Interviewer: How does a small protein hold on to a site that mixes an extended, partly greasy strand with helices rich in charged side chains?

Designer: That is the problem posed by tellurite resistance protein TerB from Alphaproteobacteria. A minibinder has to cover nonpolar surface while finding partners for any polar groups it buries. Every structure and outcome here is computed: a prediction, not an assay, decides each verdict.

Interviewer: The target sequence is: MAKARAHPDQLGFVFTAPVAATGAAALAGLEQRICRTVGAMLNSDTRQRELIAAEMSILLDEEVSRAMLDAYSSPARDQHKVPMSRFLALVAVTQRHDLLDPLMREIGAALLIGEEVKTARLGQIERAMAMLDEERRKISATAPLIRGDRFL

The starting binder, our reference until a variant beats it, is: HEPITLEEFLKDPKNRKAMEMFLEAVEEFLEEHKDQPGHYELTMTFRGYVLELYVIPTSEGLIAQYEFGEEEGVMTFEEFLEKMRELIASQ

Co-folded model of the target and the binder:
Amino acid sequence: MAKARAHPDQLGFVFTAPVAATGAAALAGLEQRICRTVGAMLNSDTRQRELIAAEMSILLDEEVSRAMLDAYSSPARDQHKVPMSRFLALVAVTQRHDLLDPLMREIGAALLIGEEVKTARLGQIERAMAMLDEERRKISATAPLIRGDRFL
Amino acid sequence: HEPITLEEFLKDPKNRKAMEMFLEAVEEFLEEHKDQPGHYELTMTFRGYVLELYVIPTSEGLIAQYEFGEEEGVMTFEEFLEKMRELIASQ
């Protein structure tokens, strides 16, 4: 099958939606998406990269340089992949959990952040209370009265 | 040849029309595929110029990251649309 080649002056669109995180090659290109995520976190932060690197160094108790952050965010430097520990430190410094979450969703997970854990737990508790209340009502409708003189 | 900015690119009426068509197509595509996790890659080519737009759905909304020659930026998708429309309208 031969592909038609677009004329250089023609308007062309190439649109790609994310693929489902199942099947062969579901995570193809993940290193590039991680790299772009690092770049997005750095480029959307108001701090200079040197400061971000210094804050990461404090959290990790090891040296992280601005040059390392530049390399981690550059697609052309594929031999400088960000280590997981430094990626997580960058998330902690930037607080851009919203940019981390799409990567987690590629592997079937979603992030709950800090106080959101309490909201989710409250929902679980409320569901359990509703189930217990329903059981209480069923028992009340059919249970005989217990005479109080037996238990005094 | 030297890279130009989006602002310089959009001074040409044909380039403005191409951008308007691109933005409309992007919005239609995102609406058709909403709620899929991961990065959308939305590339326009025209007259040897390439705009690479990446849209990242997050819990706080859509984040746009773009590259045009040496120009790059990260902002909300809504802010990206506003930026592009303001540049088009200023010509």

Does S59Y disrupt the binder's association with the target?

Designer: S59 sits in a loop, and its contacts are unknown because the starting binder has no reliable pose. Predicted association is essentially unaffected. Adding this aromatic ring alone leaves the pose unsettled.

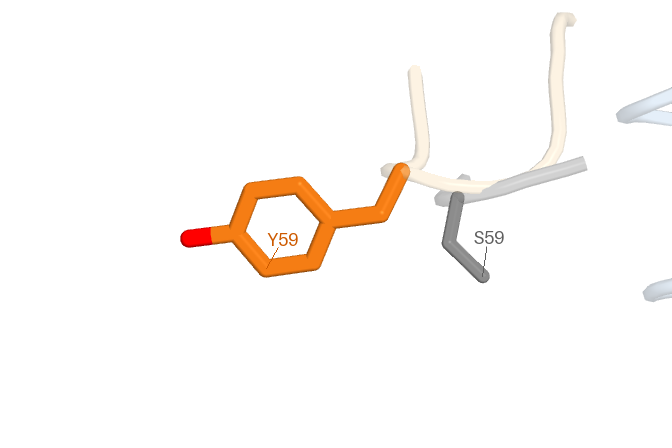
S59Y is shown with the old binder laid onto the new pose, old side chain gray and new orange, with no target residue close enough to draw in blue. Throughout, dashed lines are the polar contacts of just the one model drawn; a bond that most other predictions lack is treated as absent in the text.

Interviewer: What happens to affinity when F29Y/P37Y/L42F/I63F is introduced?

Designer: These lie in the second helix, a loop, and the first and third strands. Predicted affinity falls. With no trustworthy pose, contacts cannot say why.

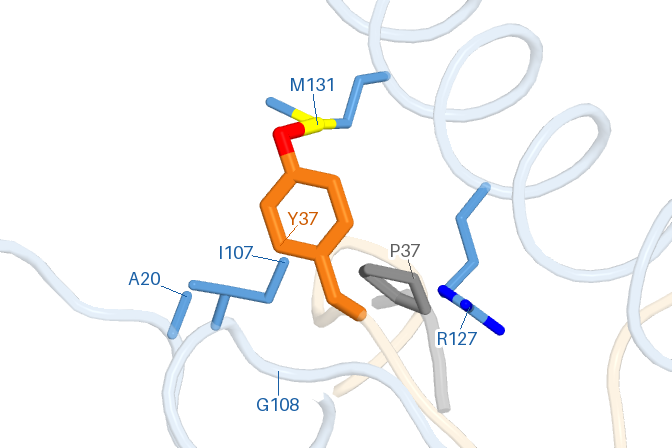
P37Y appears with target A20, I107, G108, R127 and M131, the old binder laid onto the new pose.

Interviewer: If the F22Q variant were made, would it lose grip?

Designer: It trades an aromatic ring in the second helix for a polar amide. Yes, its grip is expected to loosen. Its placement remains uncertain, but hydrophobic bulk may matter here.

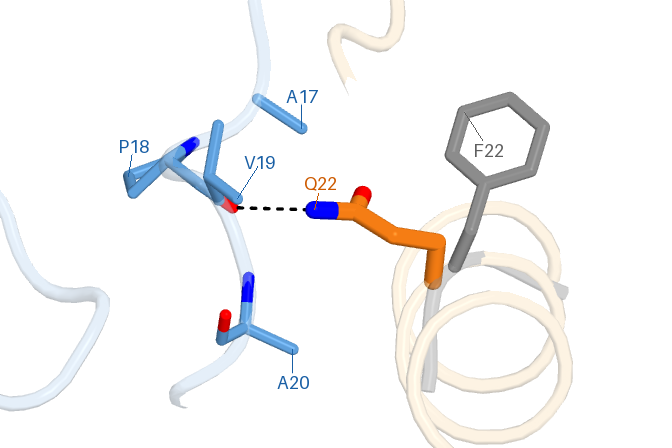
F22Q appears with target A17, P18, V19 and A20, the old binder overlaid on the new pose.

Interviewer: Does E72Q make this a weaker binder?

Designer: It removes a negative charge from the fourth strand. No, modelled binding is about the same, still without a dependable pose. That charge seems to matter little in this background.

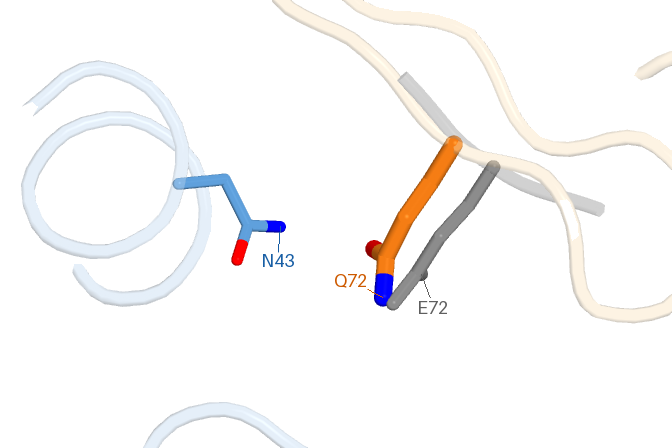
E72Q is shown with target N43.

Interviewer: I'm deciding whether to order Y40L/E41M/R47P/V74I. Does it bind better or worse than the reference?

Designer: It changes two first-strand residues, a loop arginine and a fourth-strand valine. Worse; predicted binding drops. Proline could strain the loop, but no clear pose supports that guess.

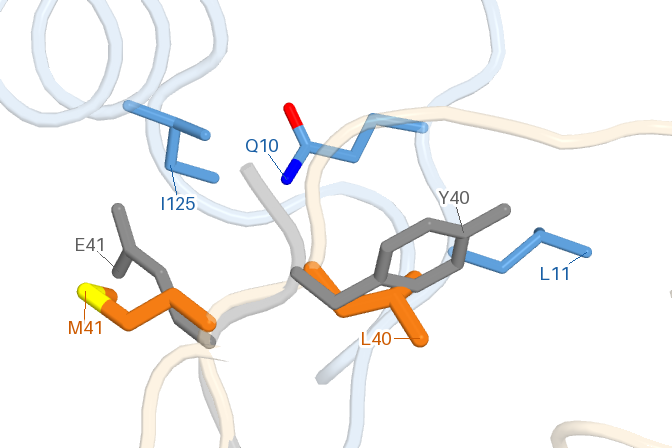
E41M and Y40L appear with target Q10, L11 and I125, the old binder laid onto the new pose.

Interviewer: Say we engineer in M44W. Gain, loss, or no real change?

Designer: A flexible first-strand side chain becomes a large, rigid one. The prediction is a loss. Tryptophan may be too bulky, though the docking is too uncertain to tell.

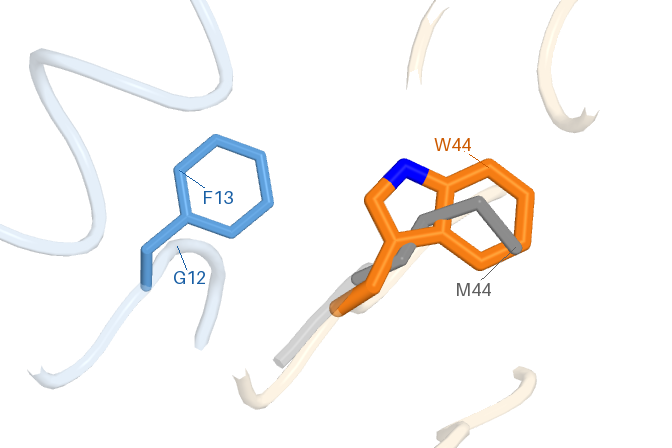
M44W appears with target G12 and F13, the old binder overlaid on the new pose.

Interviewer: Does V26W/F46N/G48I/V74Y disrupt association?

Designer: It adds bulk to the second helix, a loop and the fourth strand, and removes a ring from the first strand. Yes, computed association is disrupted. No reliable pose emerges, and no single mutation can be blamed.

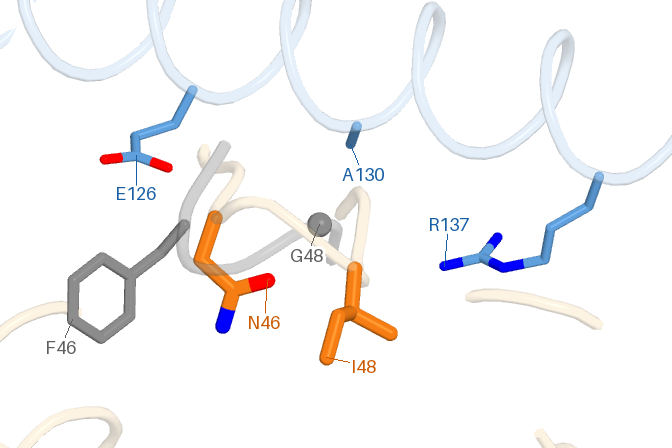
F46N and G48I appear with target E126, A130 and R137, the old binder laid onto the new pose.

Interviewer: What happens to affinity with F22A?

Designer: This trims the second-helix phenylalanine to a methyl group. Predicted affinity falls, with the pose unresolved. Since glutamine also fares worse, the large nonpolar ring probably supports the fold or the interface.

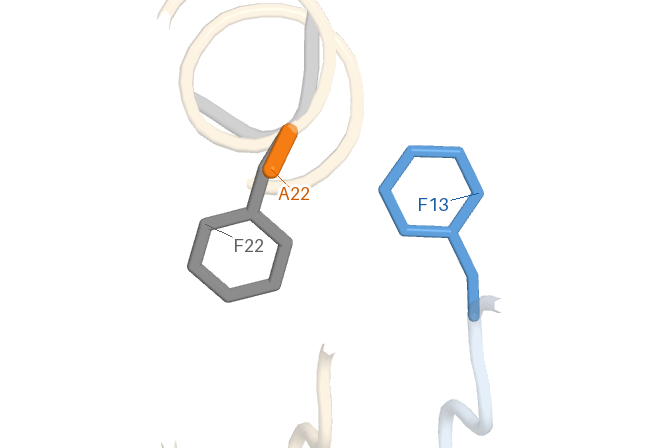
F22A appears with target F13, the old binder overlaid on the new pose.

Interviewer: Would Y54F/S59Y/E60K/V74T lose grip?

Designer: Y54 is in the second strand, S59 and E60 in a loop, and V74 in the fourth strand, none with known contacts. No, its predicted grip tightens greatly, and it becomes the reference.

A definite pose now appears. The binder's F54 lies against target R36. Its Y59 nestles among target H97, D98, D101 and I113, hydrogen bonding to the D98 backbone, and its K60 also meets D98. Its T74 touches target A40 and N43 and hydrogen bonds to the latter.

Lysine plausibly suits an acidic patch better than glutamate, while threonine keeps valine's shape and adds a hydroxyl. S59Y alone makes little difference, so the gain needs at least one of the others.

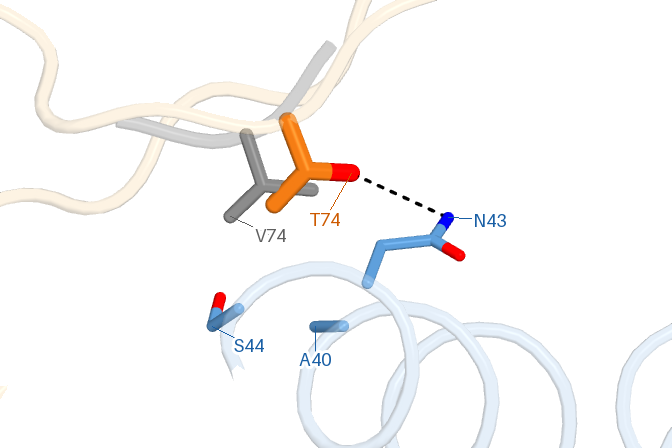
V74T is shown with target A40, N43 and S44.

Interviewer: Does A18I/G38S/F54Y/T74S make it a weaker binder?

Designer: In the reference, second-helix A18 touches target L11, and first-strand G38 grazes target P18. F54 meets target R36, and T74 meets target A40 and N43. Yes, it is predicted to be far weaker, and the pose becomes uncertain. Crowding at position 18 or the restored hydroxyl at 54 could contribute, but neither is isolated.

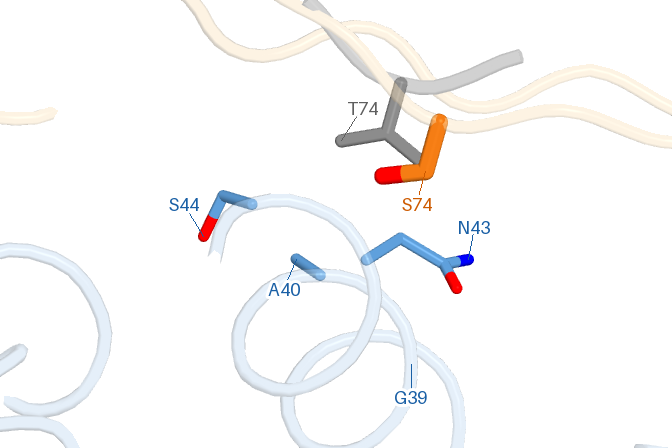
T74S is shown with target G39, A40, N43 and S44.

Interviewer: If I order T58H, should I expect better or worse binding than the reference?

Designer: T58, in the second strand, rests against target D98 and L99. Much worse; predicted binding drops sharply and no clear pose survives. A compact, strand-favoring threonine probably fits where a histidine ring cannot.

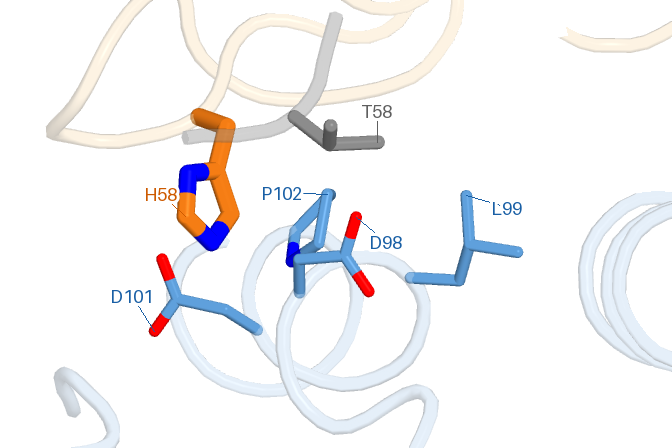
T58H is shown with target D98, L99, D101 and P102.

Interviewer: Say we introduce K17E. Gain, loss, or no real change?

Designer: K17, on the second helix, makes no consistent contact with the target. No real change is predicted, so the reference stays. Glutamate finds no lasting partner either, which likely explains why reversing the charge is tolerated.

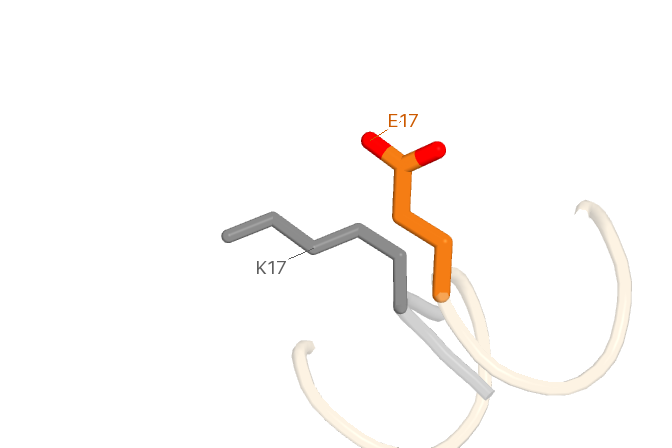
K17E is shown with no target residue near enough to draw.

Interviewer: Does A18K/Y40S/F54Y/Y59F disrupt association?

Designer: A18 touches target L11, first-strand Y40 covers target A17 and P18, and F54 meets target R36. Y59 sits in the patch around target D98, bonded to its backbone. Yes, modelled association is severely disrupted, leaving no reliable pose. A charge beside leucine, a lost ring at 40 or a lost hydrogen bond at 59 might each hurt. F54Y again accompanies a large drop, but never appears alone.

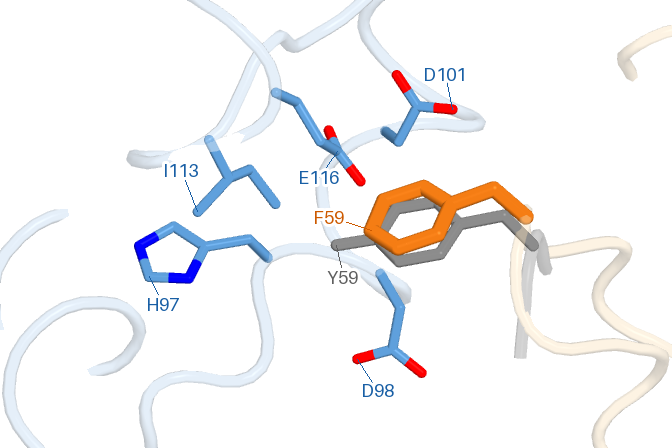
Y59F is shown with target H97, D98, D101, I113 and E116.

Interviewer: What happens to affinity with F22R/P37D/R47M/T58K?

Designer: F22 lies against target F13 and F15, and P37 against target R105. R47 brushes target P8 and D9, while T58 contacts target D98 and L99. Predicted affinity falls steeply, and the binder's placement is no longer clear. The single mutations make positions 22 and 58 the likeliest causes: a long, charged side chain probably replaces neither a ring nor a compact threonine well.

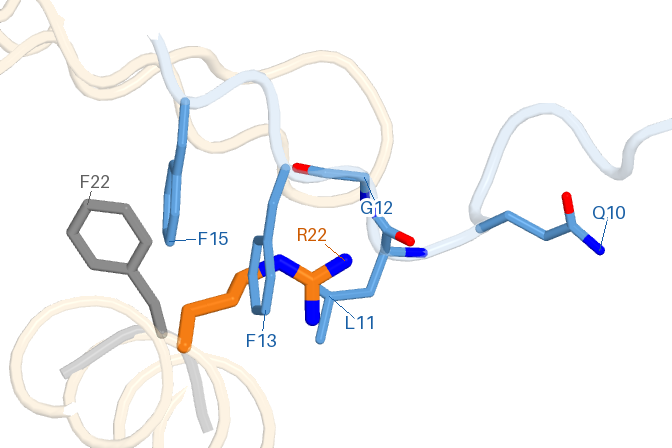
F22R appears with target Q10, L11, G12, F13 and F15, the variant laid onto the earlier design's pose.

Interviewer: Would E7K/P37L/H39F/Y59S lose grip?

Designer: E7, in the first helix, has no regular target partner. P37 meets target R105, first-strand H39 meets target R33, and Y59 occupies the patch around target D98. Yes, its computed grip loosens greatly, with no dependable pose. Serine probably cannot reach what tyrosine does, though the other mutations may share the blame.

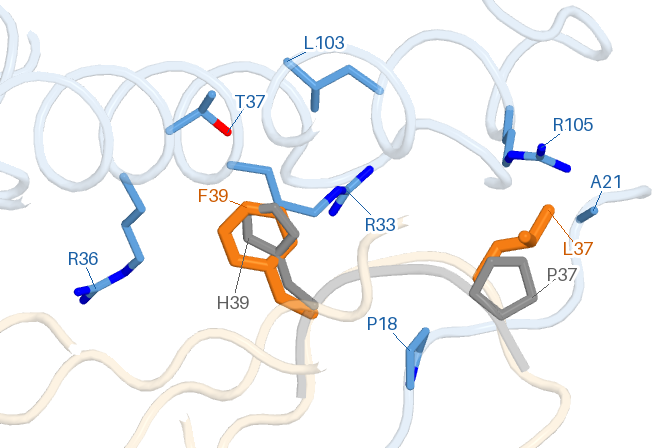
H39F and P37L are shown with target residues including R33, R36, T37 and R105.

Interviewer: Does P57M make it a weaker binder?

Designer: P57, in the second strand, only grazes target P102. No, it is predicted to be far stronger, and becomes the reference. Methionine also just grazes P102, so its own contacts don't explain the gain. Elsewhere, binder H39 gains a hydrogen bond to target T37, while binder F29, H33 and I56 lose contact with target T16, A17 and P102, respectively. Replacing proline frees the backbone and restores an amide hydrogen, which may let the sheet settle differently.

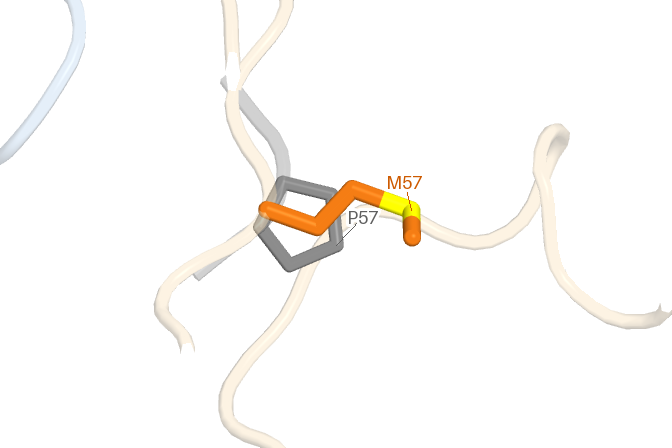
P57M is shown with no target residue near enough to draw.

Interviewer: Which design comes out best overall?

Designer: The one carrying Y54F/P57M/S59Y/E60K/V74T, predicted to bind far better than the start, in a well-defined pose: HEPITLEEFLKDPKNRKAMEMFLEAVEEFLEEHKDQPGHYELTMTFRGYVLELFVIMTYKGLIAQYEFGEEEGTMTFEEFLEKMRELIASQ

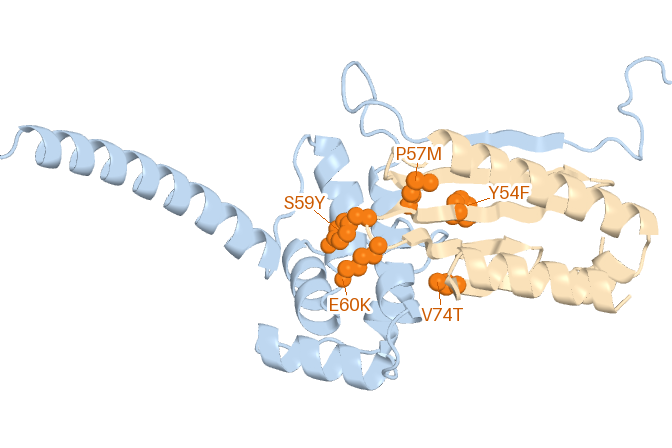
The whole final complex is shown with the target pale blue, the binder pale orange, and side chains that differ from the start as orange spheres.

Interviewer: So what does this target want from a binder?

Designer: The predictions favor strand pairing backed by hydrophobic cover. Binder E41, T43 and T45 make backbone hydrogen bonds with target T16, V14 and G12. Binder A18, M21, F22, A25, V26, F29, L42, M44 and F46 cover target L11, F13 and F15, with single mutations supporting phenylalanine at 22 and methionine over tryptophan at 44. At the edges, binder K14 forms a salt bridge with target D9, and binder Y40 covers target A17 and P18.

Against the target's helices, they favor packing mixed with polar partners. The binder's compact T58, aromatic Y59 and positive K60 gather around target D98. Its F54 ring, Q65 amide and E67 carboxylate engage target R36, while its T74 and H39 hydrogen bond to target N43 and T37. Several of these preferences rest only on contacts or grouped mutations.

The clearest things the predictions disfavor are losing the ring at binder position 22, tryptophan at 44, a bulkier residue at 58, and proline in place of methionine at 57.